# Shaping a minibinder against a 5'-deoxynucleotidase

A phenylalanine on one helix of the 5'-deoxynucleotidase from Jimgerdemannia flammicorona offers a broad, oily ring to an approaching protein. Other aromatic side chains and several charges surround it, and this is the surface our 65-residue minibinder faces.

Target sequence: MSATEAQRFILFFIIVGNLKRIDRAGWVRYGITDVESVADHMYRMAVMAMVAGDTSLDVGKCVQLAIVHDLAESIVGDITPHDNVSVVDKHNLERRAMLLLCNLVGSRYLMELYIEYEQGDSREARFVKDLDRFEMALQAFQYETGEGD

Starting binder: NTREFFKSAMKTMINTMLKRGKKGPSIIALKELLDFLKEYFKDDGDEEVQRYKKLLEELLKKKLQ

Predicted complex (target, then binder):
């Protein structure tokens, strides 16, 4: 591995590491403090994928989809419906960000996973999209019950 | 199976929130749990799921008045 190639990998790791410090925007607008990060959300989805899935699913693929699906937010942030960005424009921004990230490290595989998730045609991608919503529901439940317990 | 897992988890969360009692669940909790029920179970005819959807819709409507 050349020094220039190593520098591109380090940059990639630094960029995606920002997900640890990007708050989930859906909670911030409700004034919730100590908001889960995007990385926290992705991590818990991956754990859920390992234990909640049908035995017919490719668990390894589901874990990878959970981790890849929000990588673009390291560049474009957590775009919400309240940000006046159309669904189409959001997809275009996130796809361009994913291309940039994947090109830094020359990963066709990460790009293929992202496309699989975005299209939602596989059983694994559909399950991970369900987990995305379920993780949000569980988080809302925790904010609700943690305040009154 | 996955469907039964999600159904049981949602029932447990909803019932737990309702037991906390005095004001009922917050708007945020109602919206997020209802969104999951509506999207995951959108074509599902399960009567128990339909009752939970209706309950959450009524509670949310009341809170938004």
């Amino acid at each position: 591995m050349s020094a220039t190639e190593a520098q591109r990998f380090i940059l990639f790791f630094i960029i995606v590491g920002n997900l640890k410090r990007i708050d989930r925007a859906g909670w911030v607008r409700y004034g919730i403090t100590d908001v889960e990060s995007v990385a926290d959300h992705m991590y818990r989805m991956a754990v859920m994928a390992m234990v909640a899935g049908d035995t017919s699913l490719d668990v390894g693929k589901c874990v990878q989809l959970a981790i890849v699906h929000d990588l673009a937010e390291s560049i474009v942030g957590d775009i919400t419906p309240h940000d006046n960005v159309s669904v189409v424009d959001k997809h275009n921004l996130e796809r361009r960000a994913m291309l940039l990230l994947c090109n830094l490290v020359g990963s066709r595989y990460l790009m293929e996973l992202y496309i699989e998730y975005e299209q939602g045609d596989s059983r694994e991608a559909r399950f991970v999209k369900d987990l995305d919503r379920f993780e949000m529901a569980l988080q809302a439940f925790q904010y609700e019950t943690g305040e009154g317990d | 199976n996955t469907r039964e897992f999600f159904k049981s988890a949602m029932k447990t969360m909803i019932n737990t929130m309702l037991k906390r009692g005095k004001k009922g669940p917050s708007i945020i909790a109602l919206k997020e749990l209802l969104d999951f029920l509506k999207e995951y179970f959108k074509d599902d005819g399960d009567e128990e799921v339909q009752r939970y959807k209706k309950l959450l819709e009524e509670l949310l409507k009341k809170k938004l008045q």

All structures and outcomes here are computed, so any effect on binding is a prediction that no experiment has checked.

That central ring is the target's F134. The binder's first helix lies across it and on toward target F141, while its second reaches target W27, Y30 and R133. Each step makes two replacements in the template, our best design so far, and is compared with it.

## F6M/G24N

This pair is far inferior by the score. Binder F6 rests against target F127, D130, L131 and F134, and methionine keeps all but F127. Loop position 24 only grazes target E144 either way. Binder R20 also loses its hold on target T145, gaining a salt bridge to E147. A flexible chain may fill the aromatic patch less well than a ring, though losing the loop glycine could also matter.

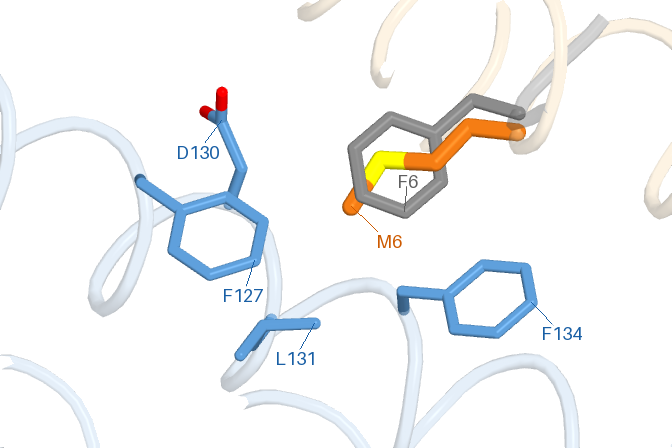
F6M beside target F127, D130, L131 and F134, with the old side chain gray, the new one orange and target residues blue. In every panel, a dashed line is a polar contact in that particular model; a bond that most other predictions lack is treated as absent in the text.

## F6M/A29K

Again the result is far inferior by the score. The variant has no reliable placement, so its contacts are unknown. Besides removing the same ring, it puts a long lysine where binder A29 fits against target E144. Opposite charges may not help if there is too little room.

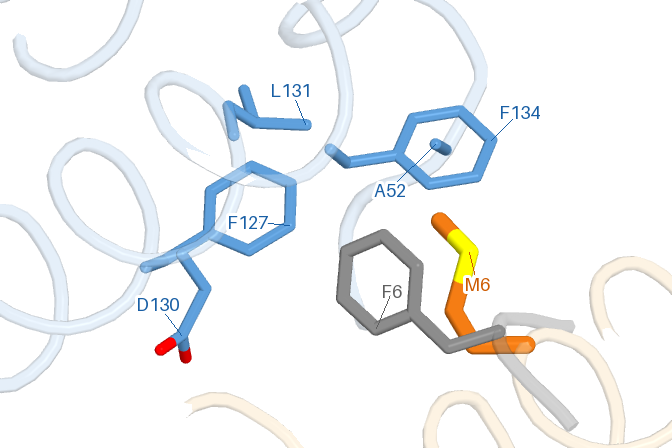
F6M, with the variant laid onto the earlier pose, near target F127, L131 and F134.

## R20K/E39T

The score is essentially unchanged, and the template stays. Binder R20 hydrogen-bonds to the backbone of target T145 and pairs with D149, whereas lysine only brushes them. Threonine at 39 lies against target R133, as glutamate did. Those particular arginine bonds appear dispensable in this pairing.

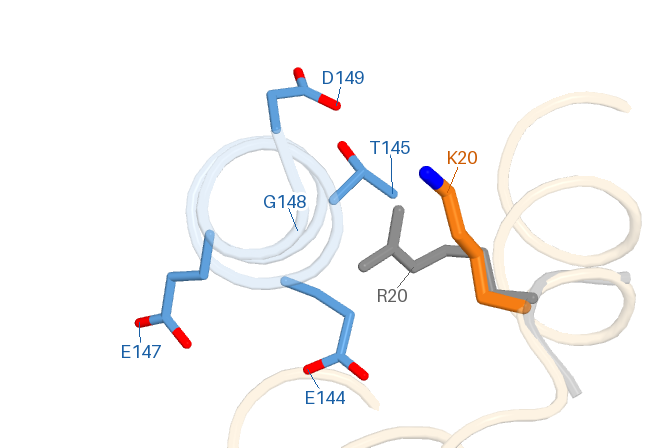
R20K near target T145, E147 and D149.

## I28M/E39T

This design is superior by the score and becomes the template. Binder I28 touches target W27 and Y30; the longer, unbranched methionine also reaches I32, A140, Y143 and E144. T39 stays against target R133. Binder E32 gains a hydrogen bond to target Y30, while binder F6 slips off F127. Better filling of this largely nonpolar hollow is the likely explanation, although I28M is never tested alone.

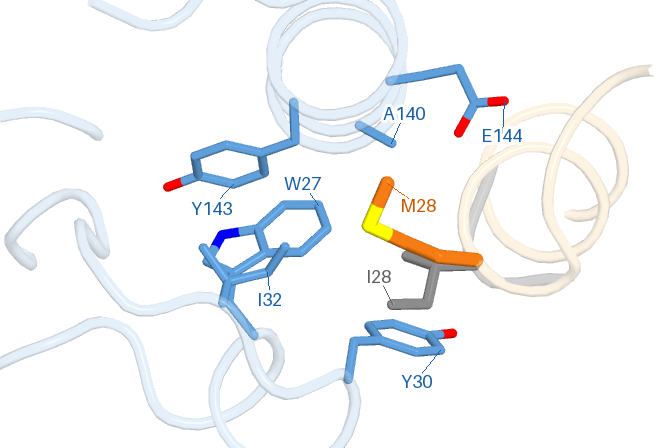
I28M among target W27, Y30, I32, A140, Y143 and E144.

## L33F/Y40D

By the score, this variant is inferior. Phenylalanine at 33 adds target F141 to leucine's contact with A137. Aspartate at 40 forms a salt bridge with target R133, but puts negative charge beside D130, where tyrosine had rested. Binder T2 also loses backbone hydrogen bonds. Repulsion and those losses may outweigh the gains.

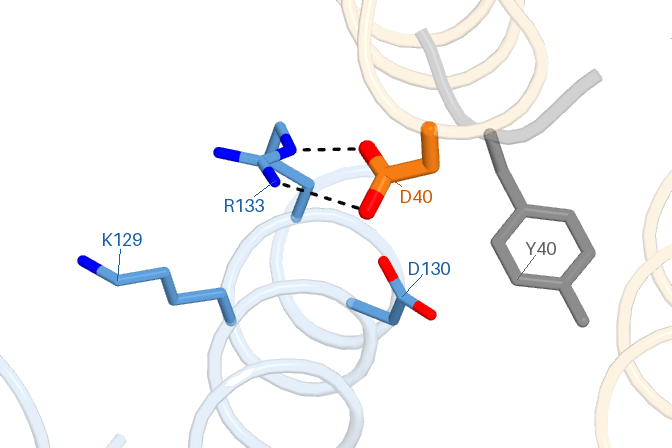
Y40D beside target D130 and R133.

## F5W/P25I

The score holds about level, so neither replacement is kept. Tryptophan at 5 retains phenylalanine's contact with target F134 but loses A52. Position 25 remains at the fringe of target E144. The extra bulk seems to find nothing more to cover.

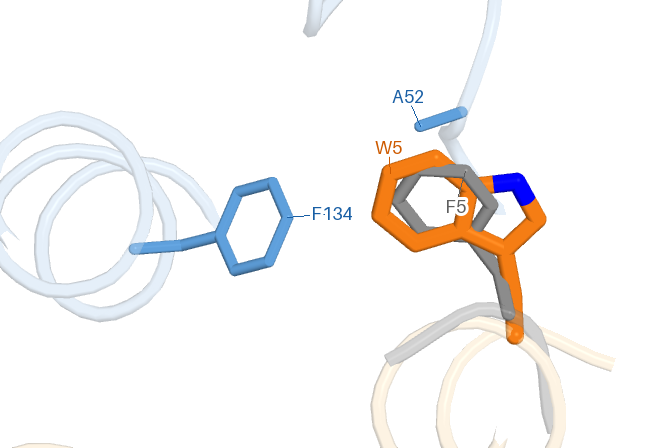
F5W near target A52 and F134.

## E32Y/L33W

Here too the score is about even, and the template stands. Tyrosine at 32 gives up glutamate's salt bridge to target R29 and hydrogen bond to Y30, while adding contact with M136. Tryptophan at 33 reaches target F141 and hydrogen-bonds to the backbone of A137. New packing may simply offset lost polar bonds.

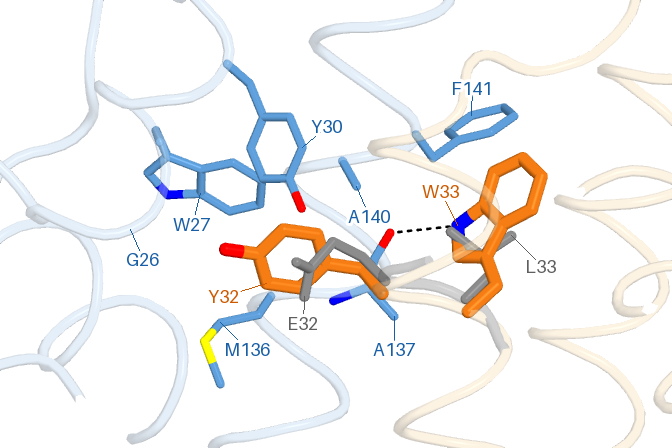
E32Y/L33W against target W27, Y30, M136, A137 and F141.

## G21F/K31E

The pair proves superior by the score, and both replacements enter the template. Binder G21 has no lasting contact, but phenylalanine there lies against target E144 and T145. At 31, a lysine that skims target Y30 becomes a glutamate that hydrogen-bonds to it and pairs with R29. Binder R20 gains a salt bridge to target E147. Added surface and a complementary charge could each contribute, and we cannot separate them.

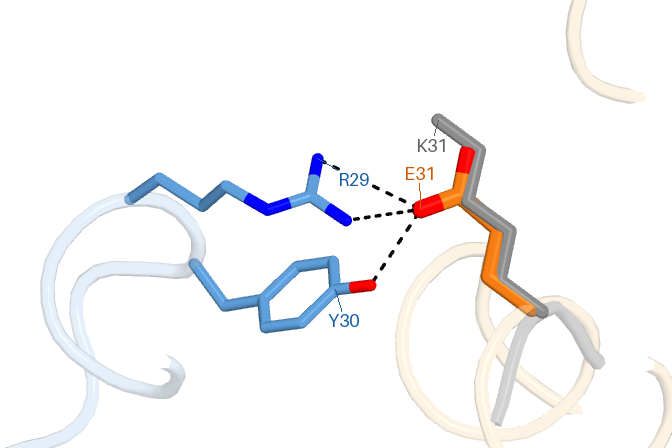
K31E beside target R29 and Y30.

## M13V/R20H

These replacements are far inferior by the score, with no dependable pose. In the template, binder M13 spans target F134, L138 and F141, and R20 reaches T145 and E147. Valine is probably too short for that span, while histidine is shorter than arginine and mostly uncharged.

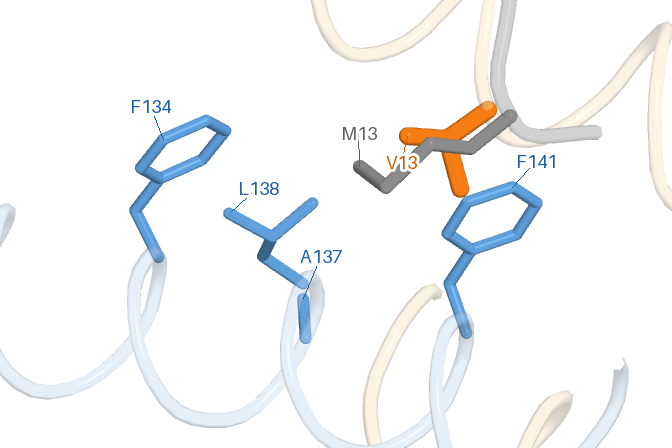
M13V near target F134, L138 and F141.

## R20A/Y40W

The score puts this design far below the template. Alanine at 20 loses all of arginine's contacts with target T145 and E147. Tryptophan at 40 stays against target D130 and adds a hydrogen bond, but binder E32 loses its bridge to R29. Since lysine was tolerated earlier, position 20 may need length and positive charge, though Y40W could share the blame.

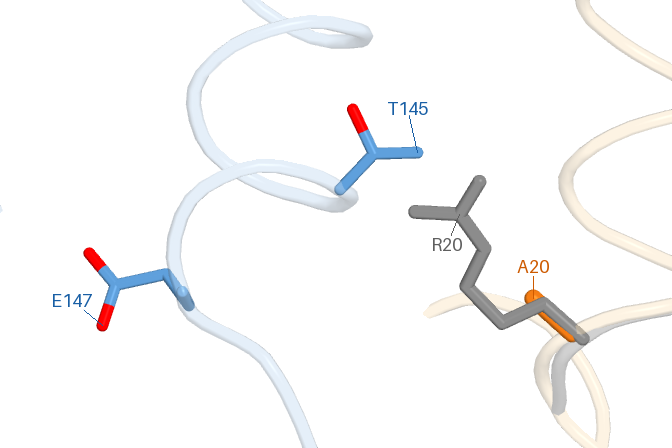
R20A near target T145 and E147.

## F6Q/P25K

This variant is far inferior by the score and cannot be placed with confidence. Binder P25 hardly meets target E144, whereas F6 covers D130, L131 and F134. Suspicion therefore falls on putting a polar amide into that mostly oily patch.

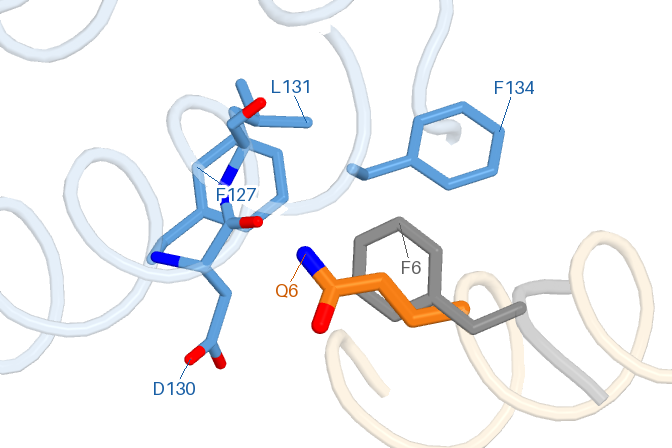
F6Q near target F127, D130, L131 and F134.

## F5I/E32K

By the score there is little difference, and we keep the template. Isoleucine at 5 holds target A52 but loses F134. Lysine at 32 still lies against target W27 and A140, without glutamate's bonds to R29 and Y30. The contacts do not explain why these losses cost so little.

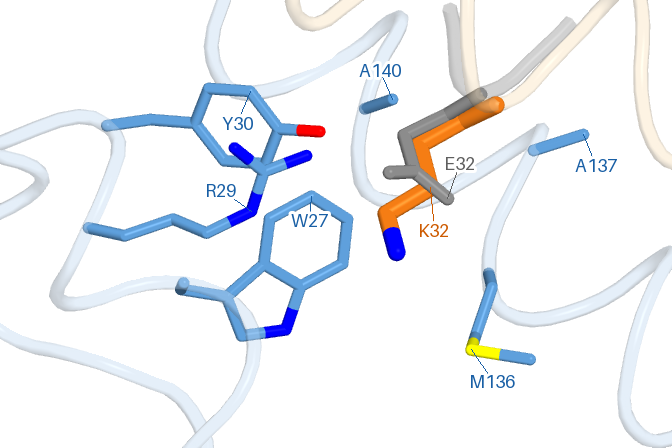
E32K near target W27, R29, Y30 and A140.

## E32Y/F36L

This combination is far inferior by the score. Tyrosine at 32 again keeps the packing and drops the polar bonds. Leucine at 36 retains target R133 and F134 and adds A137, while binder F5 leaves F134 and T2 loses bonds to D54. E32Y was tolerated with another partner, which hints that the flat ring at 36 matters.

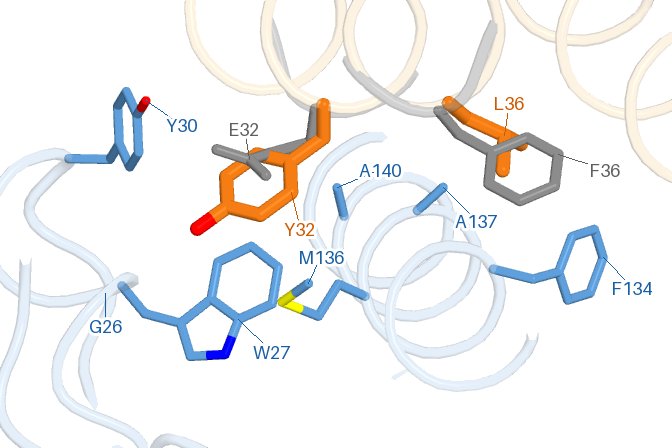
E32Y/F36L near target W27, Y30, F134, M136 and A137.

## A9P/L33E

The outcome is far inferior by the score, and no trustworthy pose emerges. Binder A9 sits against target F134, and L33 against A137. Proline tends to break a helix, and glutamate brings charge to a nonpolar spot, so either could be responsible.

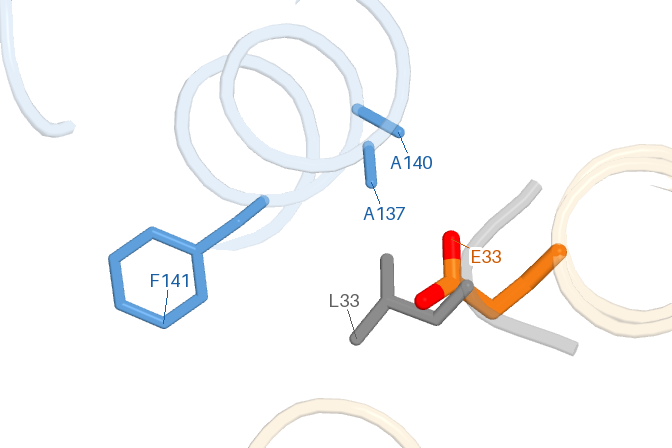
L33E, with the variant laid onto the earlier pose, near target A137, A140 and F141.

## M10P/F36K

This pair also comes out far inferior by the score, its placement unresolved. Binder M10 and F36 both touch target F134. Proline may distort the first helix, while lysine replaces a ring with positive charge next to target R133.

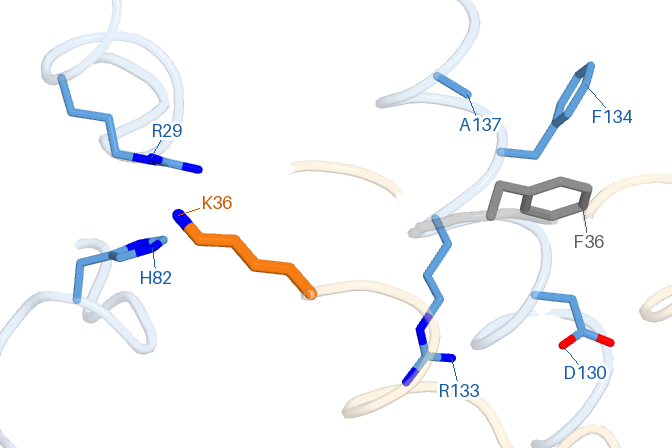
F36K, with the variant laid onto the earlier pose, near target R133 and F134.

## F6I/M28R

The score marks this design as far inferior, and its pose is uncertain. Isoleucine at 6 is oily but lacks the flat face that covered target L131 and F134. Arginine at 28 would put charge into methionine's hollow by target W27 and Y143. Both ends of the interface may suffer.

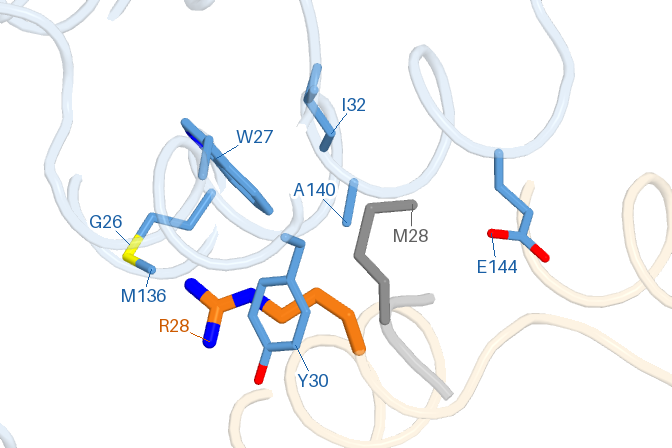
M28R near target W27, Y30, I32 and A140.

## F5R/M13F

We find it far inferior by the score, with no settled pose. Position 5 has accepted other nonpolar residues, but arginine brings charge to target A52 and F134. A rigid ring at 13 may not follow methionine's path between target F134, L138 and F141.

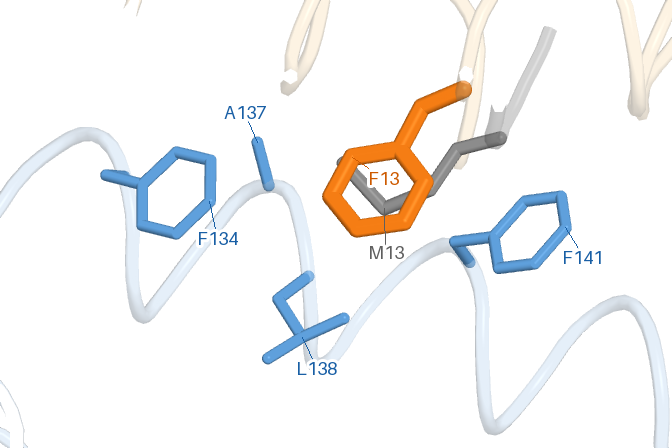
M13F near target F134, L138 and F141.

## F21Y/M28Q

This variant is far inferior by the score. Tyrosine at 21 keeps phenylalanine's contacts and adds a hydrogen bond to the backbone of target E144. Glutamine at 28 retains target W27, Y30 and I32 but loses A140, Y143 and E144, and binder T2 and E32 lose polar bonds. Glutamine is close to methionine in length, which suggests that the hollow prefers a nonpolar tip.

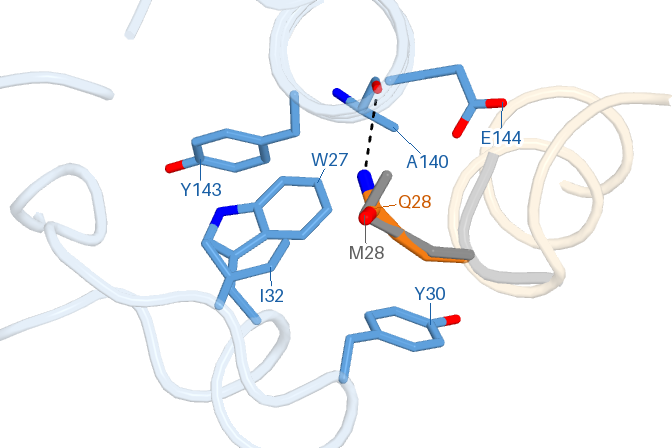
M28Q among target W27, Y30, I32, A140 and Y143.

## What the target wants

The best design carries G21F/I28M/K31E/E39T. It is superior to the start by the score, and its interface is predicted with confidence.

Final binder: NTREFFKSAMKTMINTMLKRFKKGPSIMALEELLDFLKTYFKDDGDEEVQRYKKLLEELLKKKLQ

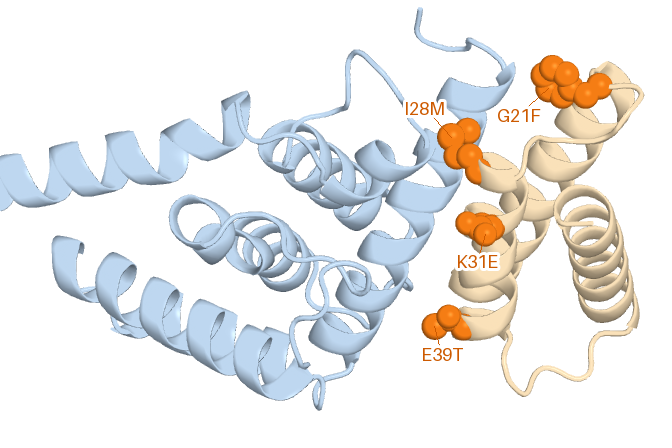
The whole final complex, with the target pale blue, the binder pale orange and side chains that differ from the start as orange spheres.

Because replacements come in pairs, lessons about single positions are inferences. The predictions favor a nonpolar core around target F134, with binder phenylalanines at 6 and 36, alanine at 9 and methionines at 10 and 13. They also favor methionine at 28 in the hollow by target W27 and Y143. At the edges, they favor a ring at binder 21 over target E144 and T145, a long positive side chain at 20, and glutamate at 31 facing target R29.

Binder positions 5, 32 and 39 allow some variety. The predictions argue against prolines within the first helix, polar or charged groups in the oily patches, and negative charge beside target D130.